Charged and polar side chains are comfortable in water, and a binder that covers them must repay the cost of stripping that water away. This was the problem posed by the site on a DUF4303 domain-containing protein from Weeksellaceae, where loops bearing many aspartates and a few basic residues lay beside aromatic rings on helices. The binder was a 66-residue minibinder. Every structure and binding outcome described here was predicted by computation, and none was measured.

Target sequence: MDFNEFKNKLAESTKQAFLEIYNENPSQDIYAFALCNNDSKIAIHPSTNSIEHLEEVSDEDDYHYYKYEPSKWKFDYLGAKESFEEINQICKSIADKHDDDEDWFYQFQNQINQKCIEVLEELKKEDFFSKQTGKEVFLNFSVIDDDLNNEKQRKIISQLNDNHYREDYFEWMKTWDKNKKRAL

Starting binder, the first working design: KTPGEVQNEKNLAAIAEAERVAARDGSEELKALLQEWREIKAADPTIYVPKELAKRIRRLLYRKSQ

Backbone model:
Amino acid sequence: MDFNEFKNKLAESTKQAFLEIYNENPSQDIYAFALCNNDSKIAIHPSTNSIEHLEEVSDEDDYHYYKYEPSKWKFDYLGAKESFEEINQICKSIADKHDDDEDWFYQFQNQINQKCIEVLEELKKEDFFSKQTGKEVFLNFSVIDDDLNNEKQRKIISQLNDNHYREDYFEWMKTWDKNKKRAL
Amino acid sequence: KTPGEVQNEKNLAAIAEAERVAARDGSEELKALLQEWREIKAADPTIYVPKELAKRIRRLLYRKSQ
């Protein structure tokens, strides 16, 4: 795979997805955007959230989870549908050629995940999200059904956010280690 | 619930699906992974599903569905 060409296509699809949701929902107060991948296959999708949705569905005990977890967002899997389907079909066709090589699969998945993070980081450096909205937008990358270790999560949040969302996220992370039931 | 608690619930659901699939098709790979989990849980009933074990189970379930 030509990862430079892939990254350019992913960047255009990412911008398209955010703009479609933002422009079609002017009353929603959009504050958050993410790219997501799947744990068991390569399936990239965008996710977007609004303050209106957050306040509608969250309560005192789970506010931060609804605020920052892309799978809980109103516009999960929405925006640039045909473009992400094309990207995902390209990734699937490549992965299928190596279907019997699990080490190759996880290496390829890691390269794809890294490109998702790079796209978001570069768009942040260009002020793409803040220029569109007039405010800071929380950015994340996550893998559905994969429990990232705390250090990897801190790194991703720090790469993508240099604002009050980063500090708020880190305060939330402090609550994760109080439970004795942890993955080894 | 913390993100880790939510993920562990999802991982337990994947194990339950793996139990059903292994019972249906007799997959030795799934049976070996499920036995590994039983031994881990027997040693510590409060332990979360290990990350790498859950990942191997979900990947194998996906491949079988293809």

## Variant 1: p.Tyr62Gln

Tyr62, on the binder's third helix, rested against target Ser40 and Lys41. With glutamine in its place, computed binding went down. The complex could no longer be modelled reliably, suggesting that a flexible amide was a poor substitute for the ring's broad face.

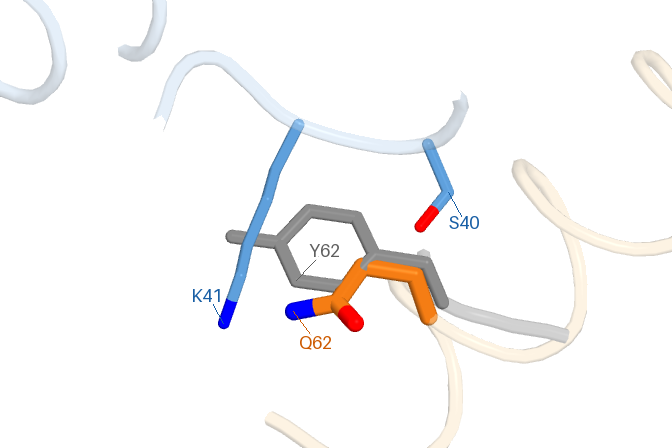
Close-up of p.Tyr62Gln, with the old side chain in gray, the new one in orange, and target Ser40 and Lys41 in blue. These views use one predicted model apiece and draw its polar contacts as dashes; the text goes by what most predictions agree on, which may be fewer bonds.

## Variant 2: p.Lys55Arg

On the same helix, binder Lys55 lay against target Tyr106. Exchanging it for arginine left computed binding essentially level, and lysine stayed. The arginine touched target Asp39 as well as Tyr106, while binder Arg58 and Arg63 gained salt bridges to target Asp145 and Asp99, respectively. Either long cation apparently served, and the extra contacts brought no clear benefit.

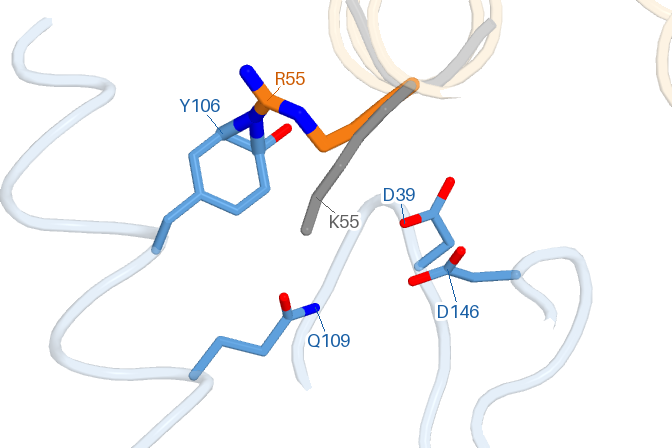
The p.Lys55Arg mutation beside target Asp39, Tyr106, Gln109 and Asp146.

## Variant 3: p.Arg59Lys

Binder Arg59, also on helix 3, contacted target Ser40, Glu102 and Phe105, with a hydrogen bond to the serine backbone and a salt bridge to the glutamate. Lysine here was disfavored by the calculation. No dependable binding mode emerged even though the charge was preserved, so arginine's reach or its flat, hydrogen-bonding guanidinium group probably mattered.

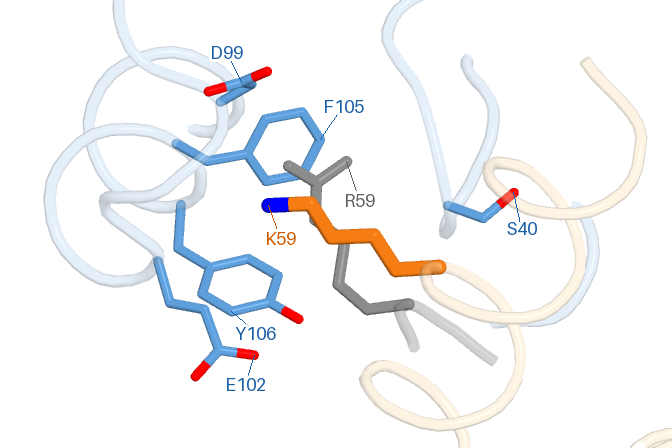
The p.Arg59Lys mutation with target Ser40, Asp99, Glu102, Phe105 and Tyr106.

## Variant 4: p.Arg58Val

The neighboring binder residue, Arg58, sat against target Asp39 and Asp145, pairing with the charge of the first and hydrogen bonding to the backbone of the second. Valine sent computed binding sharply down. The binder's placement became uncertain, plausibly because a short hydrocarbon could supply neither polar interaction.

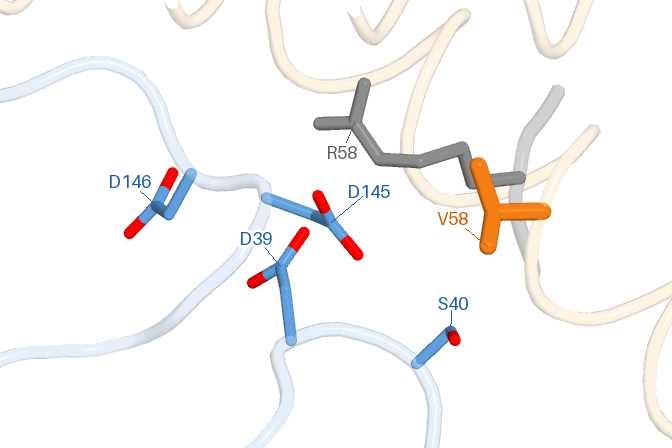
The p.Arg58Val mutation near target Asp39, Ser40, Asp145 and Asp146.

## Variant 5: p.Arg63Glu

Near the end of helix 3, binder Arg63 formed a salt bridge with target Glu102. The calculation strongly disfavored glutamate at this position and gave no trustworthy complex. Reversing the charge likely turned attraction into repulsion from target Glu102 and nearby Asp99.

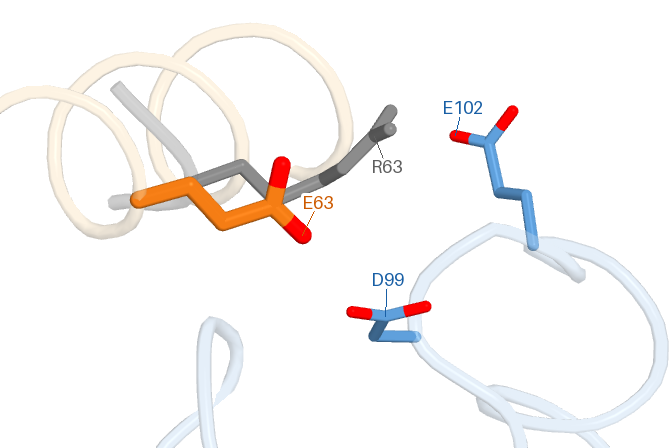
The p.Arg63Glu mutation with target Asp99 and Glu102.

## Variant 6: p.Ile47Phe

Ile47, in a binder loop, only grazed target Arg182 and Leu184. Computed binding hardly moved with phenylalanine, which was not retained. The ring made the same glancing contacts, and elsewhere binder Pro3 met target Tyr65. Added bulk seemed to find little to engage at this edge.

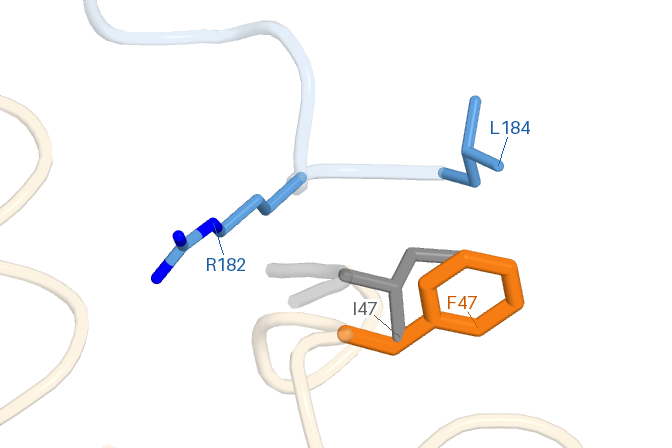
The p.Ile47Phe mutation beside target Arg182 and Leu184.

## Variant 7: p.Tyr62Glu

This mutation put a carboxylate where binder Tyr62 had leaned on target Ser40 and Lys41. Computed binding fell, and the model offered no secure arrangement of the two chains. Any attraction to the target lysine was apparently too little to make up for the ring.

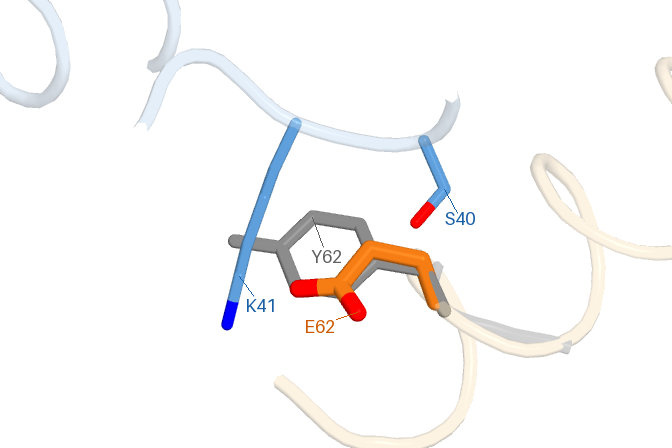
The p.Tyr62Glu mutation with target Ser40 and Lys41.

## Variant 8: p.Tyr62Leu

Binder Tyr62, still lying on target Ser40 and Lys41 in the working design, was next changed to leucine. The calculation disfavored it, leaving the docking unresolved. With polar, acidic and aliphatic replacements all losing ground, tyrosine's shape or hydroxyl seemed important, although these variants could not separate the two.

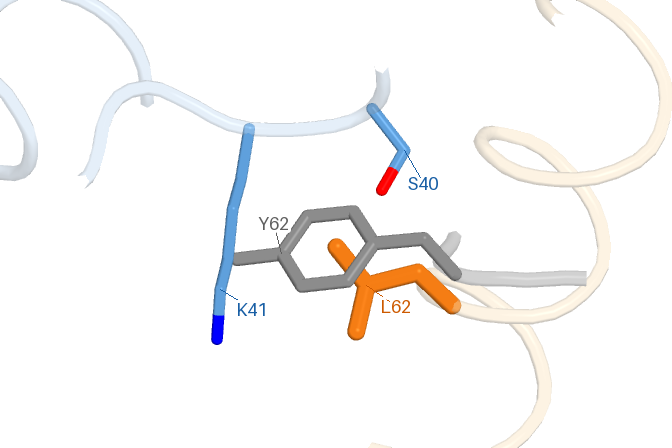
The p.Tyr62Leu mutation next to target Ser40 and Lys41.

## Variant 9: p.Gly4Arg

Gly4, near the start of the binder's first helix, had no persistent contact with the target. With arginine there, computed binding went up, and this variant became the working design. Arg4 formed salt bridges with target Asp147 and Asp177, hydrogen bonded to Asn150 and the Leu148 backbone, and lay against Trp176. Binder Pro3 also settled on target Tyr65, and binder Tyr48 made a backbone-to-backbone hydrogen bond with target Arg182. The long side chain probably recruited a patch beyond glycine's reach, and it may also have steadied the helix.

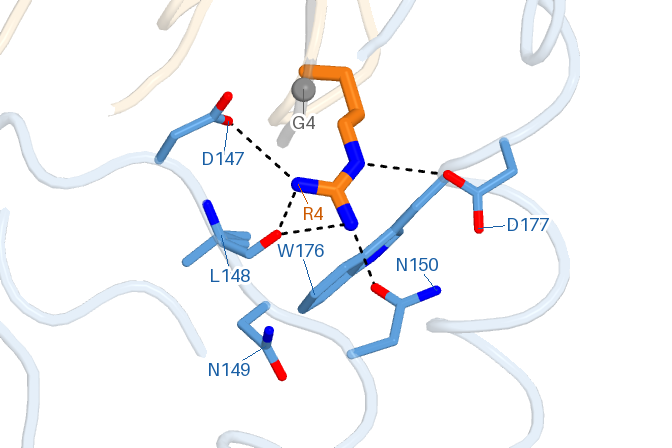
The p.Gly4Arg mutation among target Asp147, Leu148, Asn149, Asn150, Trp176 and Asp177.

## Variant 10: p.Arg58Ala

In the new working design, binder Arg58 made salt bridges to both target Asp39 and Asp145. Trimming it to alanine was heavily disfavored by the calculation, and no credible complex remained. Alanine suits helices well, so the shared trouble with valine and alanine was more likely the missing arginine interactions than a weakened helix.

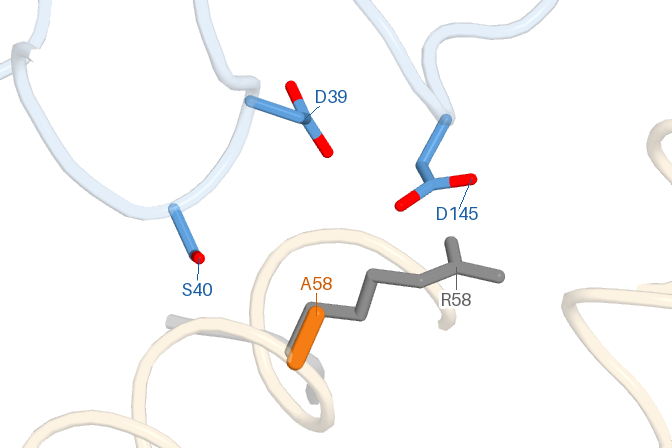
The p.Arg58Ala mutation with target Asp39, Ser40 and Asp145.

## Variant 11: p.Lys10Glu

Binder Lys10, on helix 1, formed an ion pair with target Asp145. When it became glutamate, computed binding dropped steeply. Two negative charges now sat close together, and binder Arg4, Lys51 and Arg59 lost interactions with target Trp176, Asp147 and Ser40, respectively. New contacts elsewhere, including one from binder Arg63 to target Asp99, did not compensate. Repulsion at Asp145 seemed to have disturbed the wider interface.

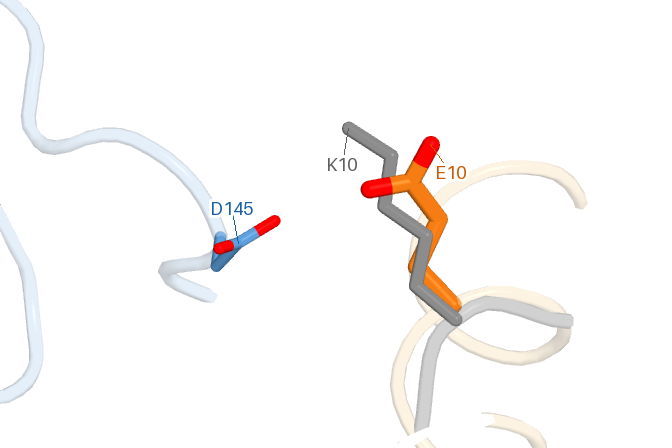
The p.Lys10Glu mutation beside target Asp145.

## Variant 12: p.Ile47Tyr

Binder Ile47 by now rested on target Leu184. The calculation was indifferent to tyrosine here, so isoleucine remained. The tyrosine lay against target Arg182 instead, while binder Tyr48 gained contact with target Lys180 and lost its backbone hydrogen bond to Arg182. The loop appeared to trade contacts of similar worth.

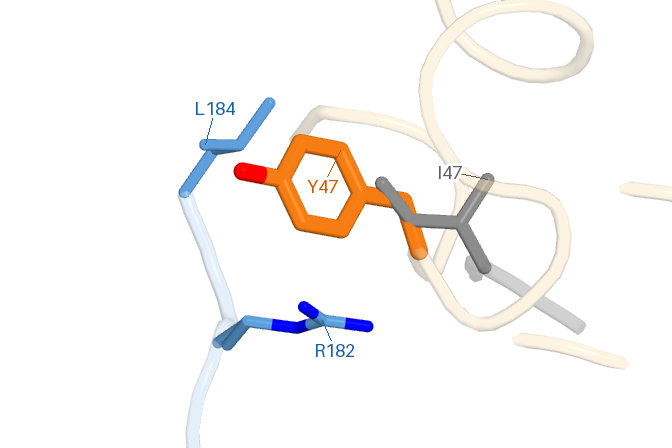
The p.Ile47Tyr mutation with target Arg182 and Leu184.

## Variant 13: p.Arg59Met

Binder Arg59 held its bonds to target Glu102 and the Ser40 backbone while lying across Phe105 and Tyr106. Methionine brought computed binding down. It still touched the serine and both rings but made neither polar bond. Binder Lys55 picked up target Asp39 and Gln109, whereas binder Gln7 and Lys51 lost hydrogen bonds to the target backbone. Together with the lysine result, this suggested that neither packing nor charge alone matched arginine.

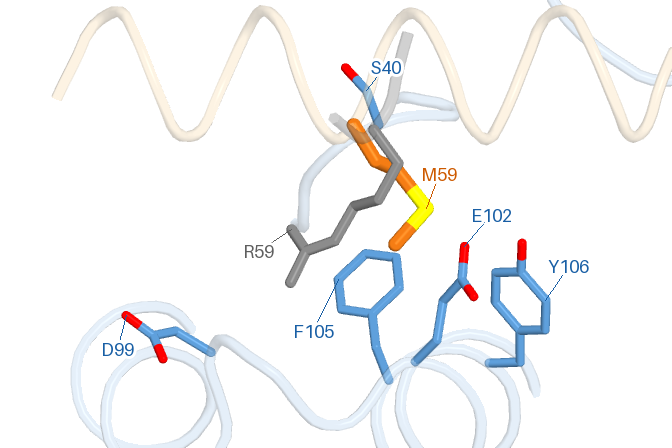
The p.Arg59Met mutation among target Ser40, Asp99, Glu102, Phe105 and Tyr106.

## Variant 14: p.Val6Ile

Val6, on binder helix 1, just brushed target Tyr65. Isoleucine was favored by the calculation and joined Arg4 in the working design. Larger by one carbon, it sat properly against the ring, and that closer fit was the likely benefit. The gain came even though binder Arg59 lost its salt bridge to target Glu102 and binder Tyr48 its backbone bond to target Arg182, so neither looked indispensable.

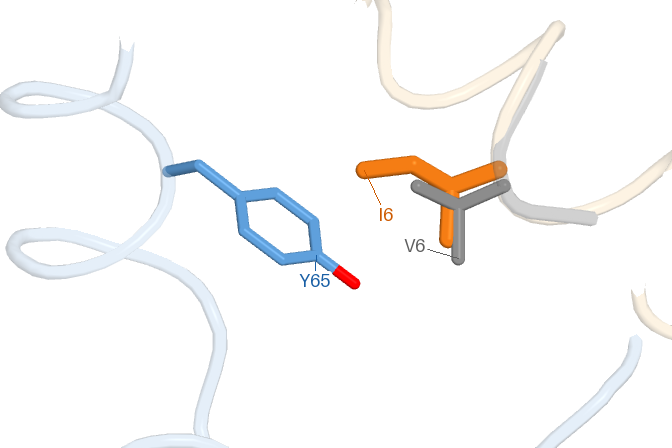
The p.Val6Ile mutation next to target Tyr65.

## Variant 15: p.Ile6Met

The newly installed binder Ile6, seated on target Tyr65, was then changed to methionine. Computed binding declined, and isoleucine was kept. Methionine still reached the ring, but salt bridges from binder Lys51 to target Asp146 and from binder Arg59 to target Asp99 disappeared. The local contact did not explain the result, though a more flexible side chain may have cost more to hold in place.

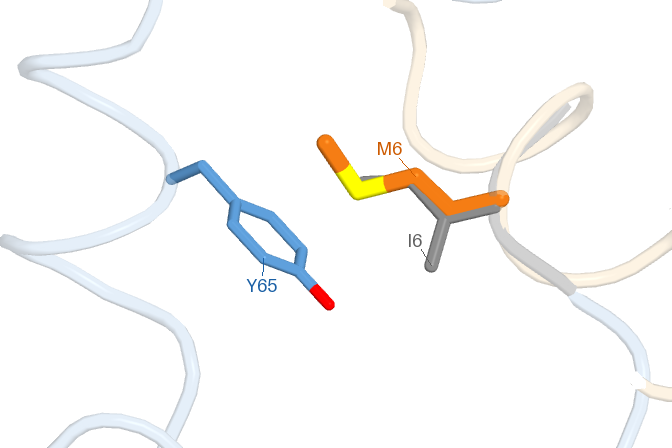
The p.Ile6Met mutation with target Tyr65.

## Variant 16: p.Lys51Arg

Early in helix 3, binder Lys51 paired with target Asp146 and lay on Asp147, hydrogen bonding to its backbone. Computed binding rose with arginine, which was carried forward. Arg51 kept the salt bridge and the packing, though not the hydrogen bond. Binder Pro50 met target Ala183, binder Arg59 regained target Glu102, and binder Glu5 lost a hydrogen bond to target Asn179. With no new partner for Arg51 itself, the benefit may have come from a better seating of the helix.

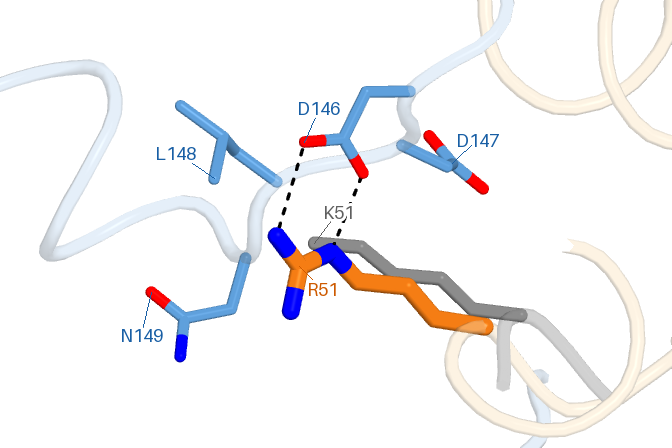
The p.Lys51Arg mutation beside target Asp146, Asp147, Leu148 and Asn149.

## Variant 17: p.Gln7Arg

From helix 1, binder Gln7 touched target Asp145 and Asp147 and hydrogen bonded to the Asp145 backbone. Arginine left computed binding about where it was and was not adopted. It preserved those contacts and added a salt bridge to Asp145. That carboxylate already had cationic partners nearby, so another perhaps had little to offer.

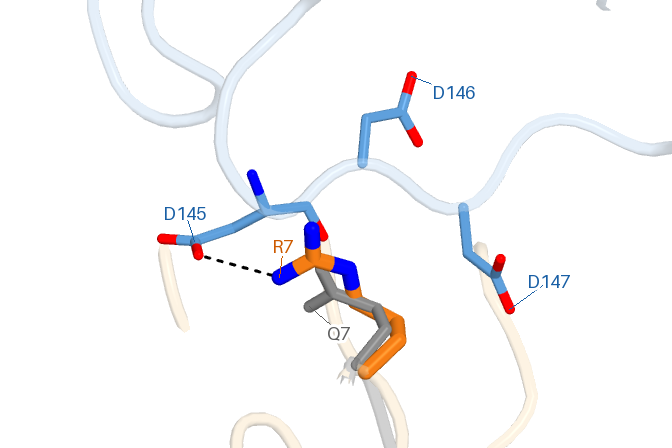
The p.Gln7Arg mutation with target Asp145, Asp146 and Asp147.

## Variant 18: p.Glu52Lys

Binder Glu52, on helix 3, had no lasting partner on the target. Reversing its charge with lysine made no appreciable difference to computed binding, and glutamate stayed. Lysine likewise found no partner, while target Glu102 switched from binder Arg59 to binder Arg56. Extra positive charge away from the contact surface seemed to be of little use.

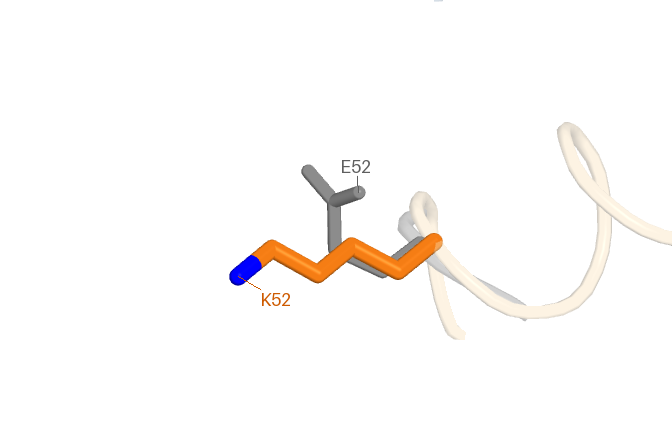
The p.Glu52Lys mutation, with no target residue near enough to be drawn.

## The resulting design

The best design was p.Gly4Arg/p.Val6Ile/p.Lys51Arg, whose computed binding was far above that of the start and whose interface was predicted with confidence.

Final binder sequence: KTPREIQNEKNLAAIAEAERVAARDGSEELKALLQEWREIKAADPTIYVPRELAKRIRRLLYRKSQ

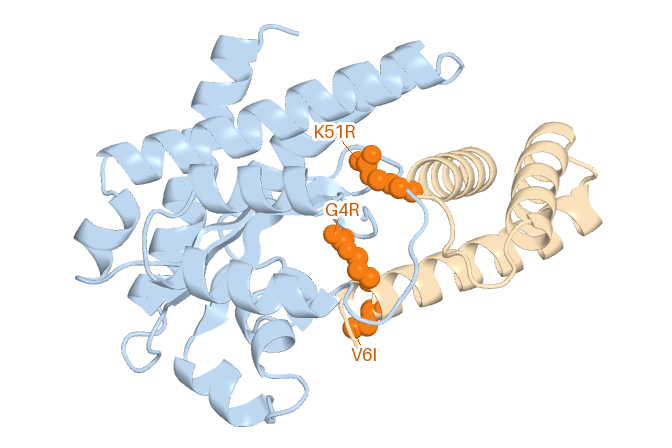
The whole final complex, with the target in pale blue, the binder in pale orange and the side chains of p.Gly4Arg/p.Val6Ile/p.Lys51Arg as orange spheres.

## What this target asked of a binder

The predictions favored cations placed directly against the target's carboxylates. The target loop from Asp145 to Asp147 was central, engaged by binder Arg4, Gln7 and Lys10 from helix 1 and by Arg51 and Arg58 from helix 3. Binder Arg59 and Arg63 covered a second acidic patch around target Asp99 and Glu102. Arginine was preferred to lysine at binder positions 51 and 59, while either served at 55.

The calculation also favored two uncharged binder side chains, isoleucine at position 6 against target Tyr65 and tyrosine at position 62 against target Ser40 and Lys41. Aromatic rings at binder position 47 and extra cations at 7 or 52 added nothing clear. Methionine at 6 or 59 was disfavored, as was every tested replacement of Tyr62. The changes most to be avoided, judging by the predicted losses, were an acidic side chain at binder position 10 or 63 and a small nonpolar one at 58.